The target is a stress-response A/B barrel domain-containing protein from Ustilaginomycotina.

Target sequence: MPVVHVVSFKYKDSVSSAERTELYNQFGTFQTECLYTDGKPYILDFQSSTENTSPENAGKGFHHIFISTFPSQDHVKYYLEQDPVHLAFVVKVKPALADAFIYDFEI

Starting minibinder sequence: QSEEEKLAREIDRLSRRAQRLLRRYQRERRRLRRLAEELQEGGNDPKVKREYRRHRRRVKRLQRQIRRIPKRVAKVWKEWDRVEREQRRRQQ

Modelled complex:
């Protein structure tokens, strides 16, 4: 069962626009740089945005959103626990966050 | 506070180390891919096979080093929590 993995970041006020853009762009490289155990890319689909265009004004101050599709729960587990590209990014981004939203569902 | 500032600097140091290791990992992985393509196109040159295995070992070593960084960061956060609890007790 493919999995949609939704992540949104809210940055601390101390994090500059330039730093936020750098982090956004680094996440954007994952589709080509995250490789599974067979050495092949495994993120099937990727969408992201720096701007909430909803007229409802209910984004709760979140700045960026990233939506990744994985082939299975096993791929998500590898991504979260083993993937060097993802692990290095988490160490870098986590101190910059005031809050994060994460939601997974199967399709 | 000086103790918290030291711990924050250590997390920053570990993050910078992870980024340096990641850049090396990505370079080695690109070289490994190119060597795999050479083997696929040109057959079984023994020098290319030896280079492929050498770079494959380097990639695996870098993966292990990067995977250890989150564990080291978790230790720093545990120490941070201990320091804050001790400071609260002393301040009443």
């Amino acid at each position: 069962m493919p999995v949609v993995h939704v992540v949104s970041f809210k940055y601390k006020d101390s994090v500059s626009s330039a730093e936020r853009t750098e982090l956004y762009n680094q996440f954007g490289t994952f589709q080509t740089e995250c490789l599974y155990t067979d050495g092949k890319p495994y993120i099937l689909d990727f969408q992201s945005s720096t701007e909430n265009t909803s007229p409802e004004n209910a984004g709760k101050g979140f700045h960026h959103i990233f939506i990744s599709t994985f082939p299975s729960q096993d791929h998500v587990k590898y991504y979260l626990e083993q993937d060097p590209v993802h692990l290095a990014f988490v160490v870098k981004v986590k101190p910059a966050l005031a809050d994060a939203f994460i939601y997974d569902f199967e399709i | 506070q000086s103790e918290e500032e030291k711990l924050a600097r250590e997390i920053d140091r570990l993050s910078r180390r992870a980024q340096r290791l990641l850049r090396r990992y990505q370079r080695e992985r690109r070289r490994l891919r190119r060597l795999a393509e050479e083997l696929q196109e040109g057959g079984n040159d023994p020098k290319v096979k030896r280079e492929y295995r050498r770079h494959r070992r380097r990639v695996k070593r870098l993966q292990r080093q990067i995977r250890r960084i989150p564990k080291r960061v978790a230790k720093v956060w545990k120490e941070w929590d201990r320091v804050e609890r001790e400071q609260r007790r002393r301040q009443q």

All structures and binding outcomes here come from computation, not experiment.

## Round 1: Ser15 and Ala18

The starting design is the first reference. In its first helix, Ser15 grazes the target's Val91 and Lys92, and Ala18 rests on target Ala88. What do the substitutions Ser15Arg and Ala18Ile do?

Result: The modelled interface deteriorates. Both new side chains reach target Val91, but binder Gln19 loses its hold on target Gln26 and Lys92. The added bulk may disturb how the helix sits.

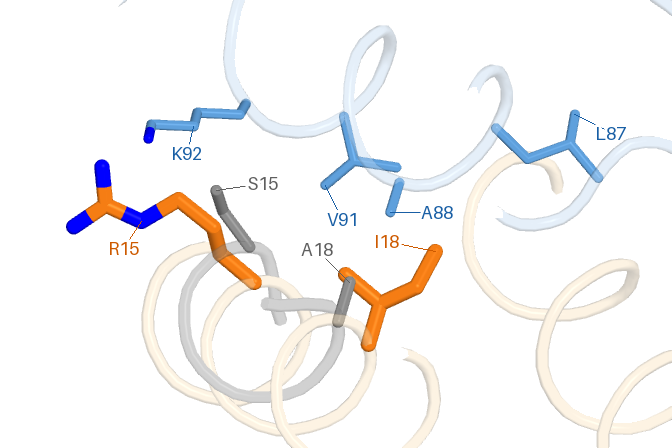
Ala18Ile and Ser15Arg beside target Ala88, Val91 and Lys92, with old side chains in gray, new ones in orange and target residues in blue. Each close-up shows one of several predicted models, with close polar atoms joined by dashes; the text counts only contacts that most of the models share.

## Round 2: Leu22 and Arg67

Binder Leu22 packs against target Val85 and Ala88. On the second helix, Arg67 hydrogen-bonds to target Gln82 and leans on Leu87. How do Leu22Ile and Arg67Asn fare?

Result: The variant ranks far lower and is dropped. It docks differently, with Ile22 on target Leu35 and Asn67 brushing target Thr37. Altering an anchor on each helix may undo the original fit.

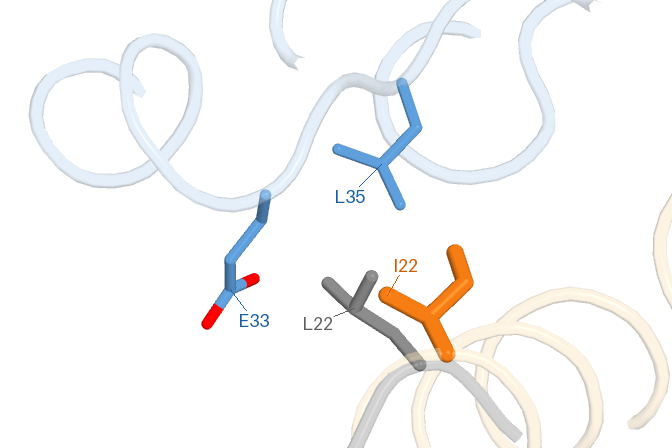
Leu22Ile in an overlay, near target Glu33 and Leu35.

## Round 3: Arg67 and Ile69

Binder Arg67 engages target Gln82 and Leu87, while Ile69 lies against target Val91. What follows from Arg67Val and Ile69Met?

Result: The modelled interface improves, and this becomes the reference. Val67 gives up the hydrogen bonds but still packs on target Gln82 and Leu87, while Met69 only skims Val91. Binder Ile11 now reaches target Pro95, Ala18 reaches Val91, and Gln63 bonds to Tyr78. Compact nonpolar packing seems sufficient at 67, though neither substitution can be credited alone.

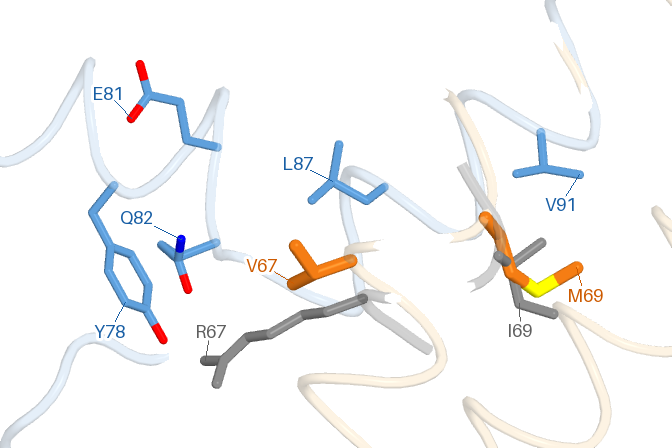
Arg67Val and Ile69Met with target Gln82, Leu87 and Val91.

## Round 4: Tyr25 and Val67

Binder Tyr25 sits on target Pro84, and Val67 on target Gln82 and Leu87. What happens with Tyr25Phe and Val67Phe?

Result: The pair is predicted to be very harmful. No reliable binding arrangement emerges, so there are no contacts to interpret. A ring may be too large at 67, but the lost hydroxyl at 25 could also matter.

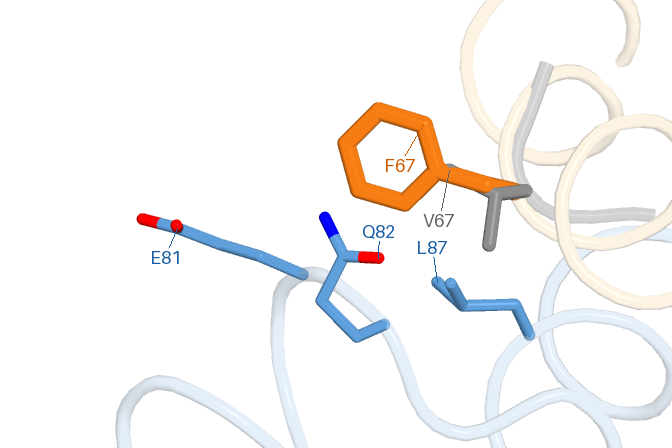
Val67Phe in an overlay, near target Glu81, Gln82 and Leu87.

## Round 5: Tyr25 and Trp77

Binder Tyr25 covers target Pro84, and Trp77 spans target Val90, Val91 and Lys94. How do Tyr25Trp and Trp77Tyr compare?

Result: The ranking is about level, so the reference stays. Trp25 adds target Val85 to Pro84, whereas Tyr77 keeps only Lys94. Gains and losses may cancel.

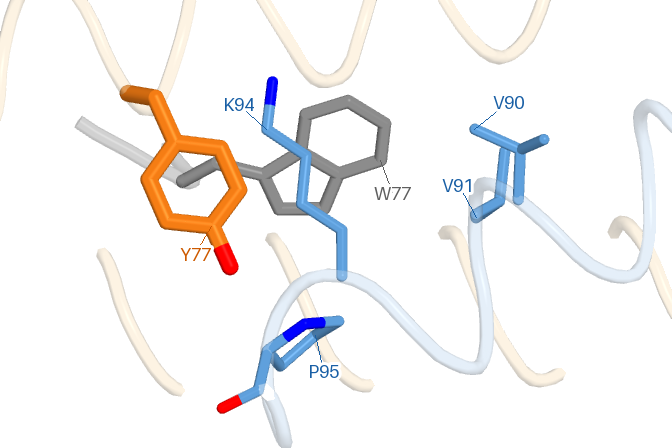
Trp77Tyr beside target Val90, Val91, Lys94 and Pro95.

## Round 6: Ser15 and Pro70

Binder Ser15 lies at the edge of target Val91 and Lys92, and Pro70 nestles against target Leu87 and Val91. What comes of Ser15Asp and Pro70Tyr?

Result: This variant is inferior by the score. Asp15 forms a salt bridge with target Lys92, and Tyr70 packs on target Leu87 and Val90. However, binder Ala18 leaves target Ala88, and binder Gln19 loses its bond to target Gln26. The large ring may wedge the surfaces apart.

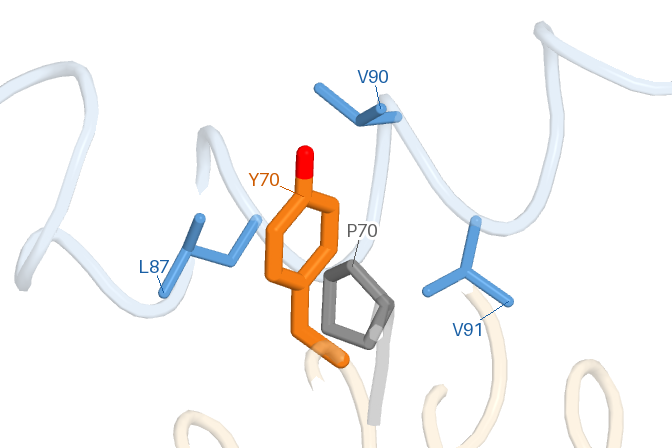
Pro70Tyr with target Leu87, Val90 and Val91.

## Round 7: Leu22, Arg29 and Val67

Binder Leu22 contacts target Val85 and Ala88, Arg29 contacts Leu35, and Val67 contacts Gln82 and Leu87. What is the effect of Leu22Tyr, Arg29Lys and Val67Leu?

Result: The modelled interface deteriorates sharply. In a different pose, Tyr22 packs on target Leu35 and bonds to Tyr78, while Lys29 and Leu67 only skim a target loop. The original site may lack room for the enlarged residues at 22 and 67.

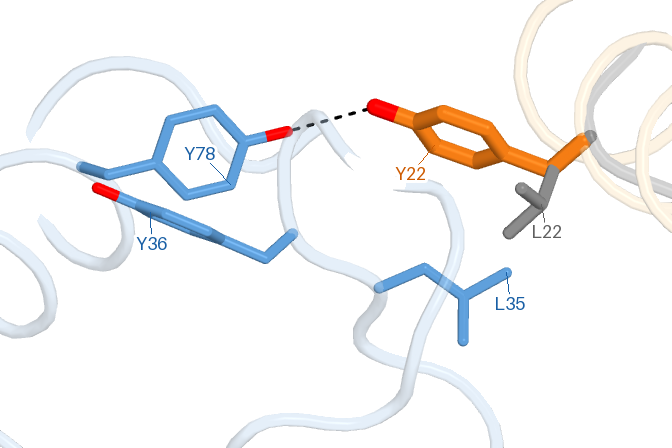
Leu22Tyr in an overlay, near target Leu35, Tyr36 and Tyr78.

## Round 8: Gln19, Leu22 and Met69

Binder Gln19 hydrogen-bonds to target Gln26 and the Ala88 backbone, and packs on Lys92. Leu22 rests on target Val85 and Ala88, and Met69 grazes Val91. How do Gln19Ile, Leu22Pro and Met69Tyr perform?

Result: They rank far lower. The binder relocates, putting Ile19 on target Val85 and Pro22 on target Leu35 and Gly39, while Tyr69 finds no lasting partner. Isoleucine cannot make glutamine's side-chain hydrogen bonds, and proline may distort the first helix.

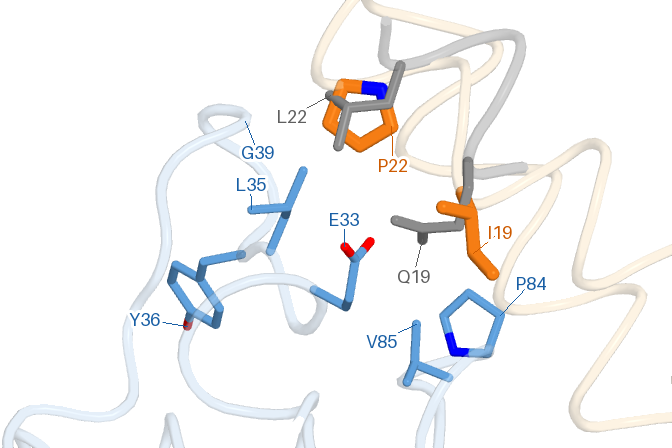
Gln19Ile and Leu22Pro in an overlay, with target Leu35, Gly39 and Val85.

## Round 9: Arg56, Lys71 and Trp77

Binder Arg56 and Lys71 have no consistent contact with the target, while Trp77 lies across target Val90, Val91 and Lys94. What do Arg56Leu, Lys71His and Trp77Met bring?

Result: The set is predicted to be helpful, and all three carry forward into the new reference. Met77 packs on target Lys94 and Pro95, and binder Val73 regains the contact with target Val91 that it lost in round 3. Flexible methionine may fit this spot well, but Leu56 and His71, though still off the interface, could contribute indirectly.

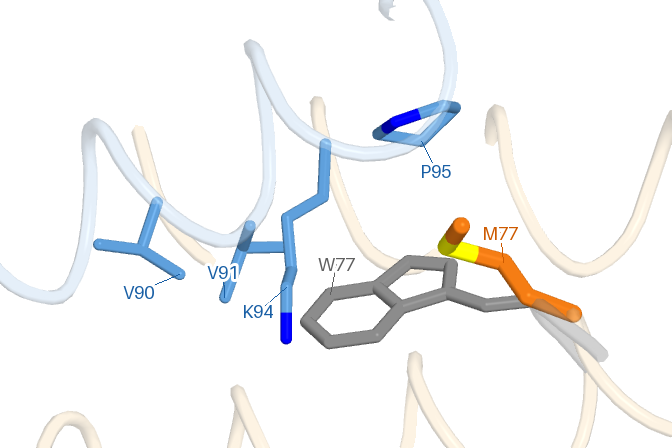
Trp77Met beside target Val90, Val91, Lys94 and Pro95.

## Round 10: Ser2, Ser15 and Ala36

Binder Ser2 and Ala36 make no lasting target contact, and Ser15 lightly touches target Val91 and Lys92. Do Ser2Thr, Ser15Ala and Ala36Gln matter?

Result: They are predicted to be harmless, with no gain to carry forward. Ala15 packs on target Lys92 and the others remain uninvolved, as might be expected of mild peripheral changes.

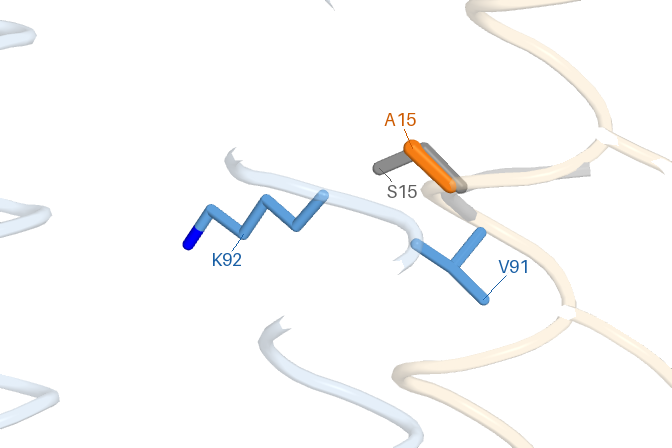
Ser15Ala near target Val91 and Lys92.

## Round 11: Gln26 and Pro70

The binder's Gln26 hydrogen-bonds to target Glu33, and Pro70 sits on target Leu87 and Val91. Where do Gln26Arg and Pro70Tyr lead?

Result: The variant is markedly inferior by the score. Arg26 makes a salt bridge with target Glu33, and Tyr70 adds target Val90. Yet binder Ala18 and Gln19 lose the same contacts as in round 6, pointing to Tyr70 as the likely common cause.

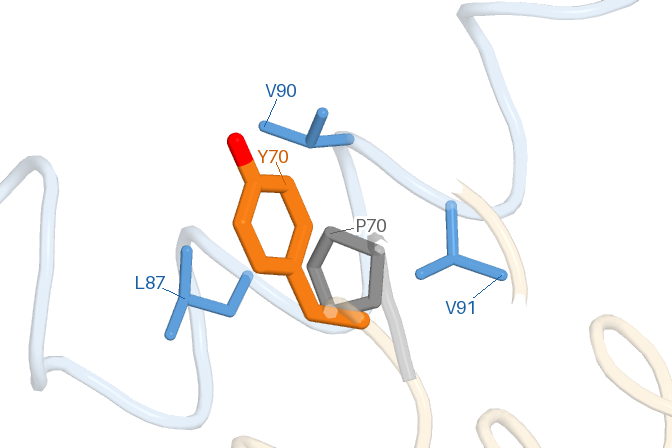
Pro70Tyr against target Leu87, Val90 and Val91.

## Round 12: Leu22, Arg33 and Ile66

Binder Leu22 meets target Val85 and Ala88, Arg33 has no regular partner, and Ile66 covers target Pro84, Leu87 and Ala88. What about Leu22Ala, Arg33Gln and Ile66Met?

Result: The design ranks lower. Met66 keeps the same partners and Gln33 brushes target Gly39, but Ala22 only skims target Pro84 and Ala88. Binder Val67 also loses target Leu87. Alanine is probably too short to replace leucine's hydrophobic packing.

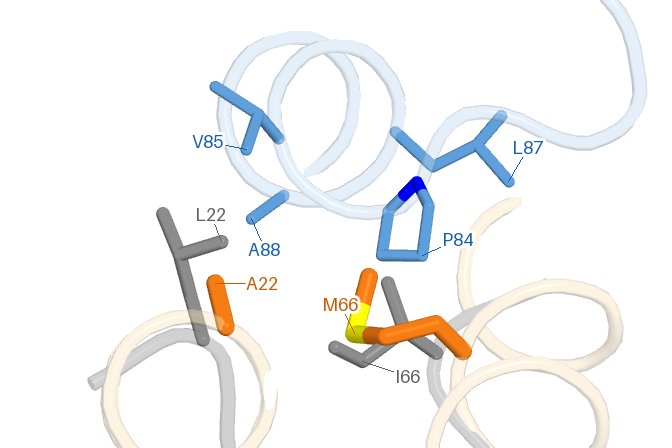
Ile66Met and Leu22Ala with target Pro84, Val85, Leu87 and Ala88.

## Round 13: Ala18, Tyr25 and Arg29

Binder Ala18 fits against target Ala88 and Val91, Tyr25 lies on Pro84, and Arg29 now only grazes Leu35 and Gly39. How does the binder respond to Ala18Ser, Tyr25Gln and Arg29His?

Result: The combination is predicted to be severely harmful. The pose changes, moving Ser18 onto target Pro84 and leaving Gln25 and His29 without stable contacts. Polar residues at 18 and 25 probably suit this nonpolar patch poorly.

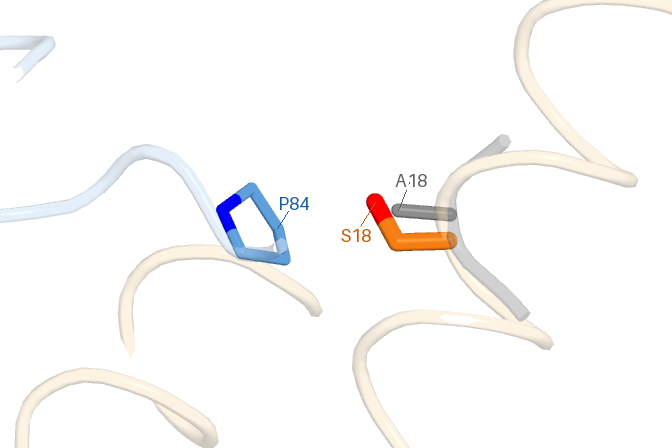
Ala18Ser in an overlay, near target Pro84.

## Round 14: Ala18, Gln19 and Gln63

Binder Ala18 touches target Ala88 and Val91, and Gln19 bonds to target Gln26 and Ala88. Gln63 packs on target Pro84 and bonds to Tyr78 and the Gln82 backbone. What do Ala18Gly, Gln19Leu and Gln63Asn change?

Result: The modelled interface deteriorates. Gly18 hardly reaches target Ala88, Leu19 disengages, and Asn63 retains only target Pro84. Asparagine seems too short for the hydrogen bonds, but any of these losses could contribute.

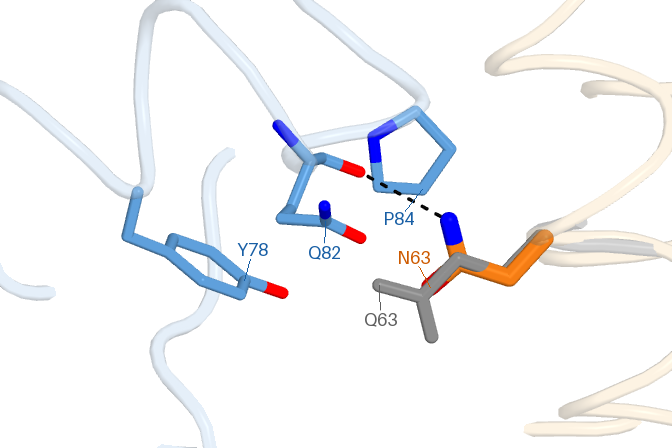
Gln63Asn with target Tyr78, Gln82 and Pro84.

## Round 15: Ser15, Gln19 and Gln26

Binder Ser15 skims target Val91 and Lys92. Binder Gln19 bonds to target Gln26 and Ala88, and the binder's own Gln26 bonds to target Glu33. How do Ser15Thr, Gln19Met and Gln26Leu rank?

Result: They roughly tie with the reference, which is kept. Thr15 packs on target Lys92, Met19 on Ala88 and Lys92, and Leu26 brushes Glu33 and Val85. Packing may offset the lost hydrogen bonds, with unbranched methionine reaching where Leu19 does not.

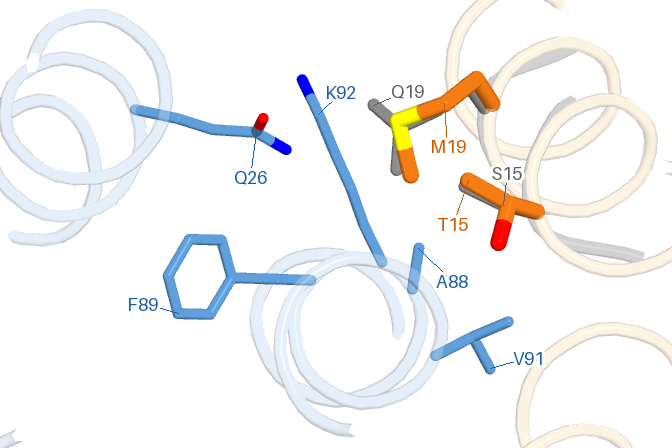
Gln19Met and Ser15Thr near target Gln26, Ala88, Val91 and Lys92.

## Round 16: Ser15, Pro70 and Gln87

Binder Ser15 borders target Val91 and Lys92, Pro70 packs on target Leu87 and Val91, and binder Gln87 has no lasting partner. What happens with Ser15Asp, Pro70Tyr and Gln87Glu?

Result: The variant ranks much lower, and its pose slips. Tyr70 contacts target Leu87, Ala88 and Val91, while binder Ala18 and Ile11 lose their partners. Asp15 forms no salt bridge this time, and Glu87 stays uninvolved. The ring may be displacing the first helix.

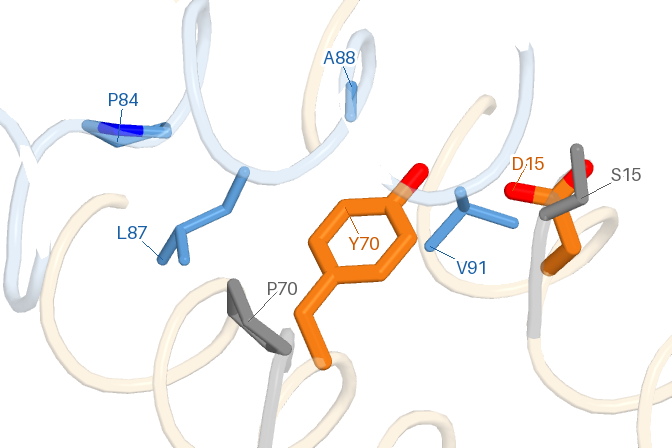
Pro70Tyr and Ser15Asp in an overlay, with target Leu87, Ala88 and Val91.

## Round 17: Gln63 and Pro70

Binder Gln63 bonds to target Tyr78 and Gln82 and rests on Pro84, while Pro70 contacts target Leu87 and Val91. How do Gln63Arg and Pro70Tyr fare together?

Result: The design is greatly inferior by the score. Arg63 keeps only target Pro84. Tyr70 adds target Val90, but binder Ala18 again leaves target Ala88, and binder Gln19 and Gln26 each lose a hydrogen bond. Crowding at 70 probably compounds the loss at 63.

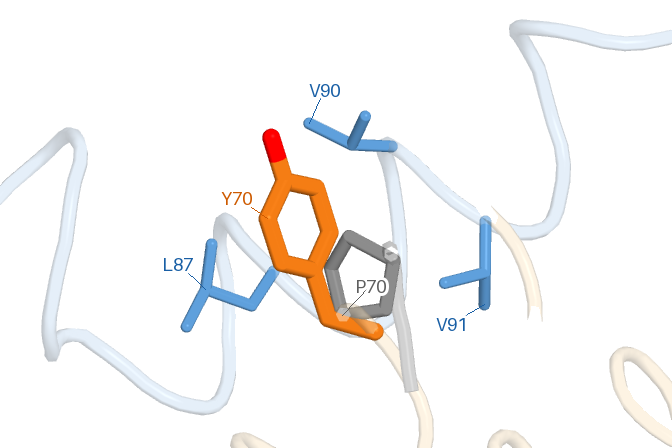
Pro70Tyr next to target Leu87, Val90 and Val91.

## Round 18: Gln26 and Arg29

Binder Gln26 bonds to target Glu33, and Arg29 grazes target Leu35 and Gly39. What is the outcome of Gln26Arg and Arg29Gly?

Result: The pair is predicted to be harmful. Arg26 forms a salt bridge with target Glu33, while Gly29 loses touch with the target. Glycine may destabilize the helix, and an exposed salt bridge often adds little, though the contacts do not settle the cause.

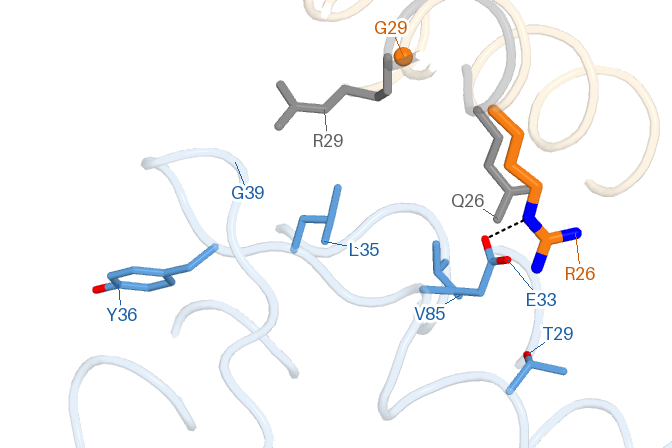
Gln26Arg and Arg29Gly near target Glu33, Leu35 and Gly39.

## What the predictions favor

The best design comes from round 9 and carries Arg56Leu, Arg67Val, Ile69Met, Lys71His and Trp77Met. It ranks higher than the start, and its interface is predicted with confidence.

Final sequence: QSEEEKLAREIDRLSRRAQRLLRRYQRERRRLRRLAEELQEGGNDPKVKREYRRHLRRVKRLQRQIVRMPHRVAKVMKEWDRVEREQRRRQQ

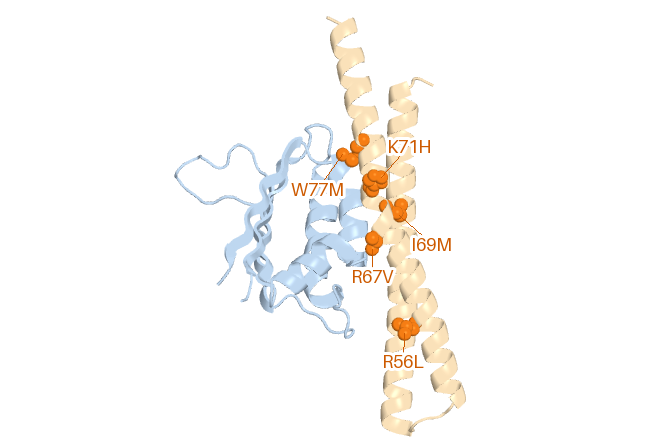
The final complex, with the target in pale blue, the binder in pale orange and side chains that differ from the start as orange spheres.

The predictions favor two helices fitted closely against the target's largely nonpolar helical surface from Pro84 to Pro95. On the binder's first helix, that means small Ala18 against target Ala88 and Val91, Leu22 against Val85 and Ala88, and tyrosine or tryptophan at 25 over Pro84. The second helix supplies nonpolar Ile66 and compact Val67 and Pro70 around target Leu87, with Val73 on Val91. Binder Met77 and Ile11 extend the packing to target Pro95.

Around this patch, the predictions favor binder Gln63 bonding to target Tyr78 and Gln82, binder Gln19 to target Gln26 and Ala88, and binder Gln26 to target Glu33. Methionine at 19 with leucine at 26 appears tolerated, as do small neutral residues at 15.

Most substitutions are tested only in combination, so individual blame is uncertain. Still, the predictions argue against tyrosine at 70, replacing Ala18, Leu22 or Gln63, and glycine or additional proline within the helices. New salt bridges to target Glu33 or Lys92 appear only in designs that rank lower, which suggests that preserving the close fit matters more than adding charge pairs.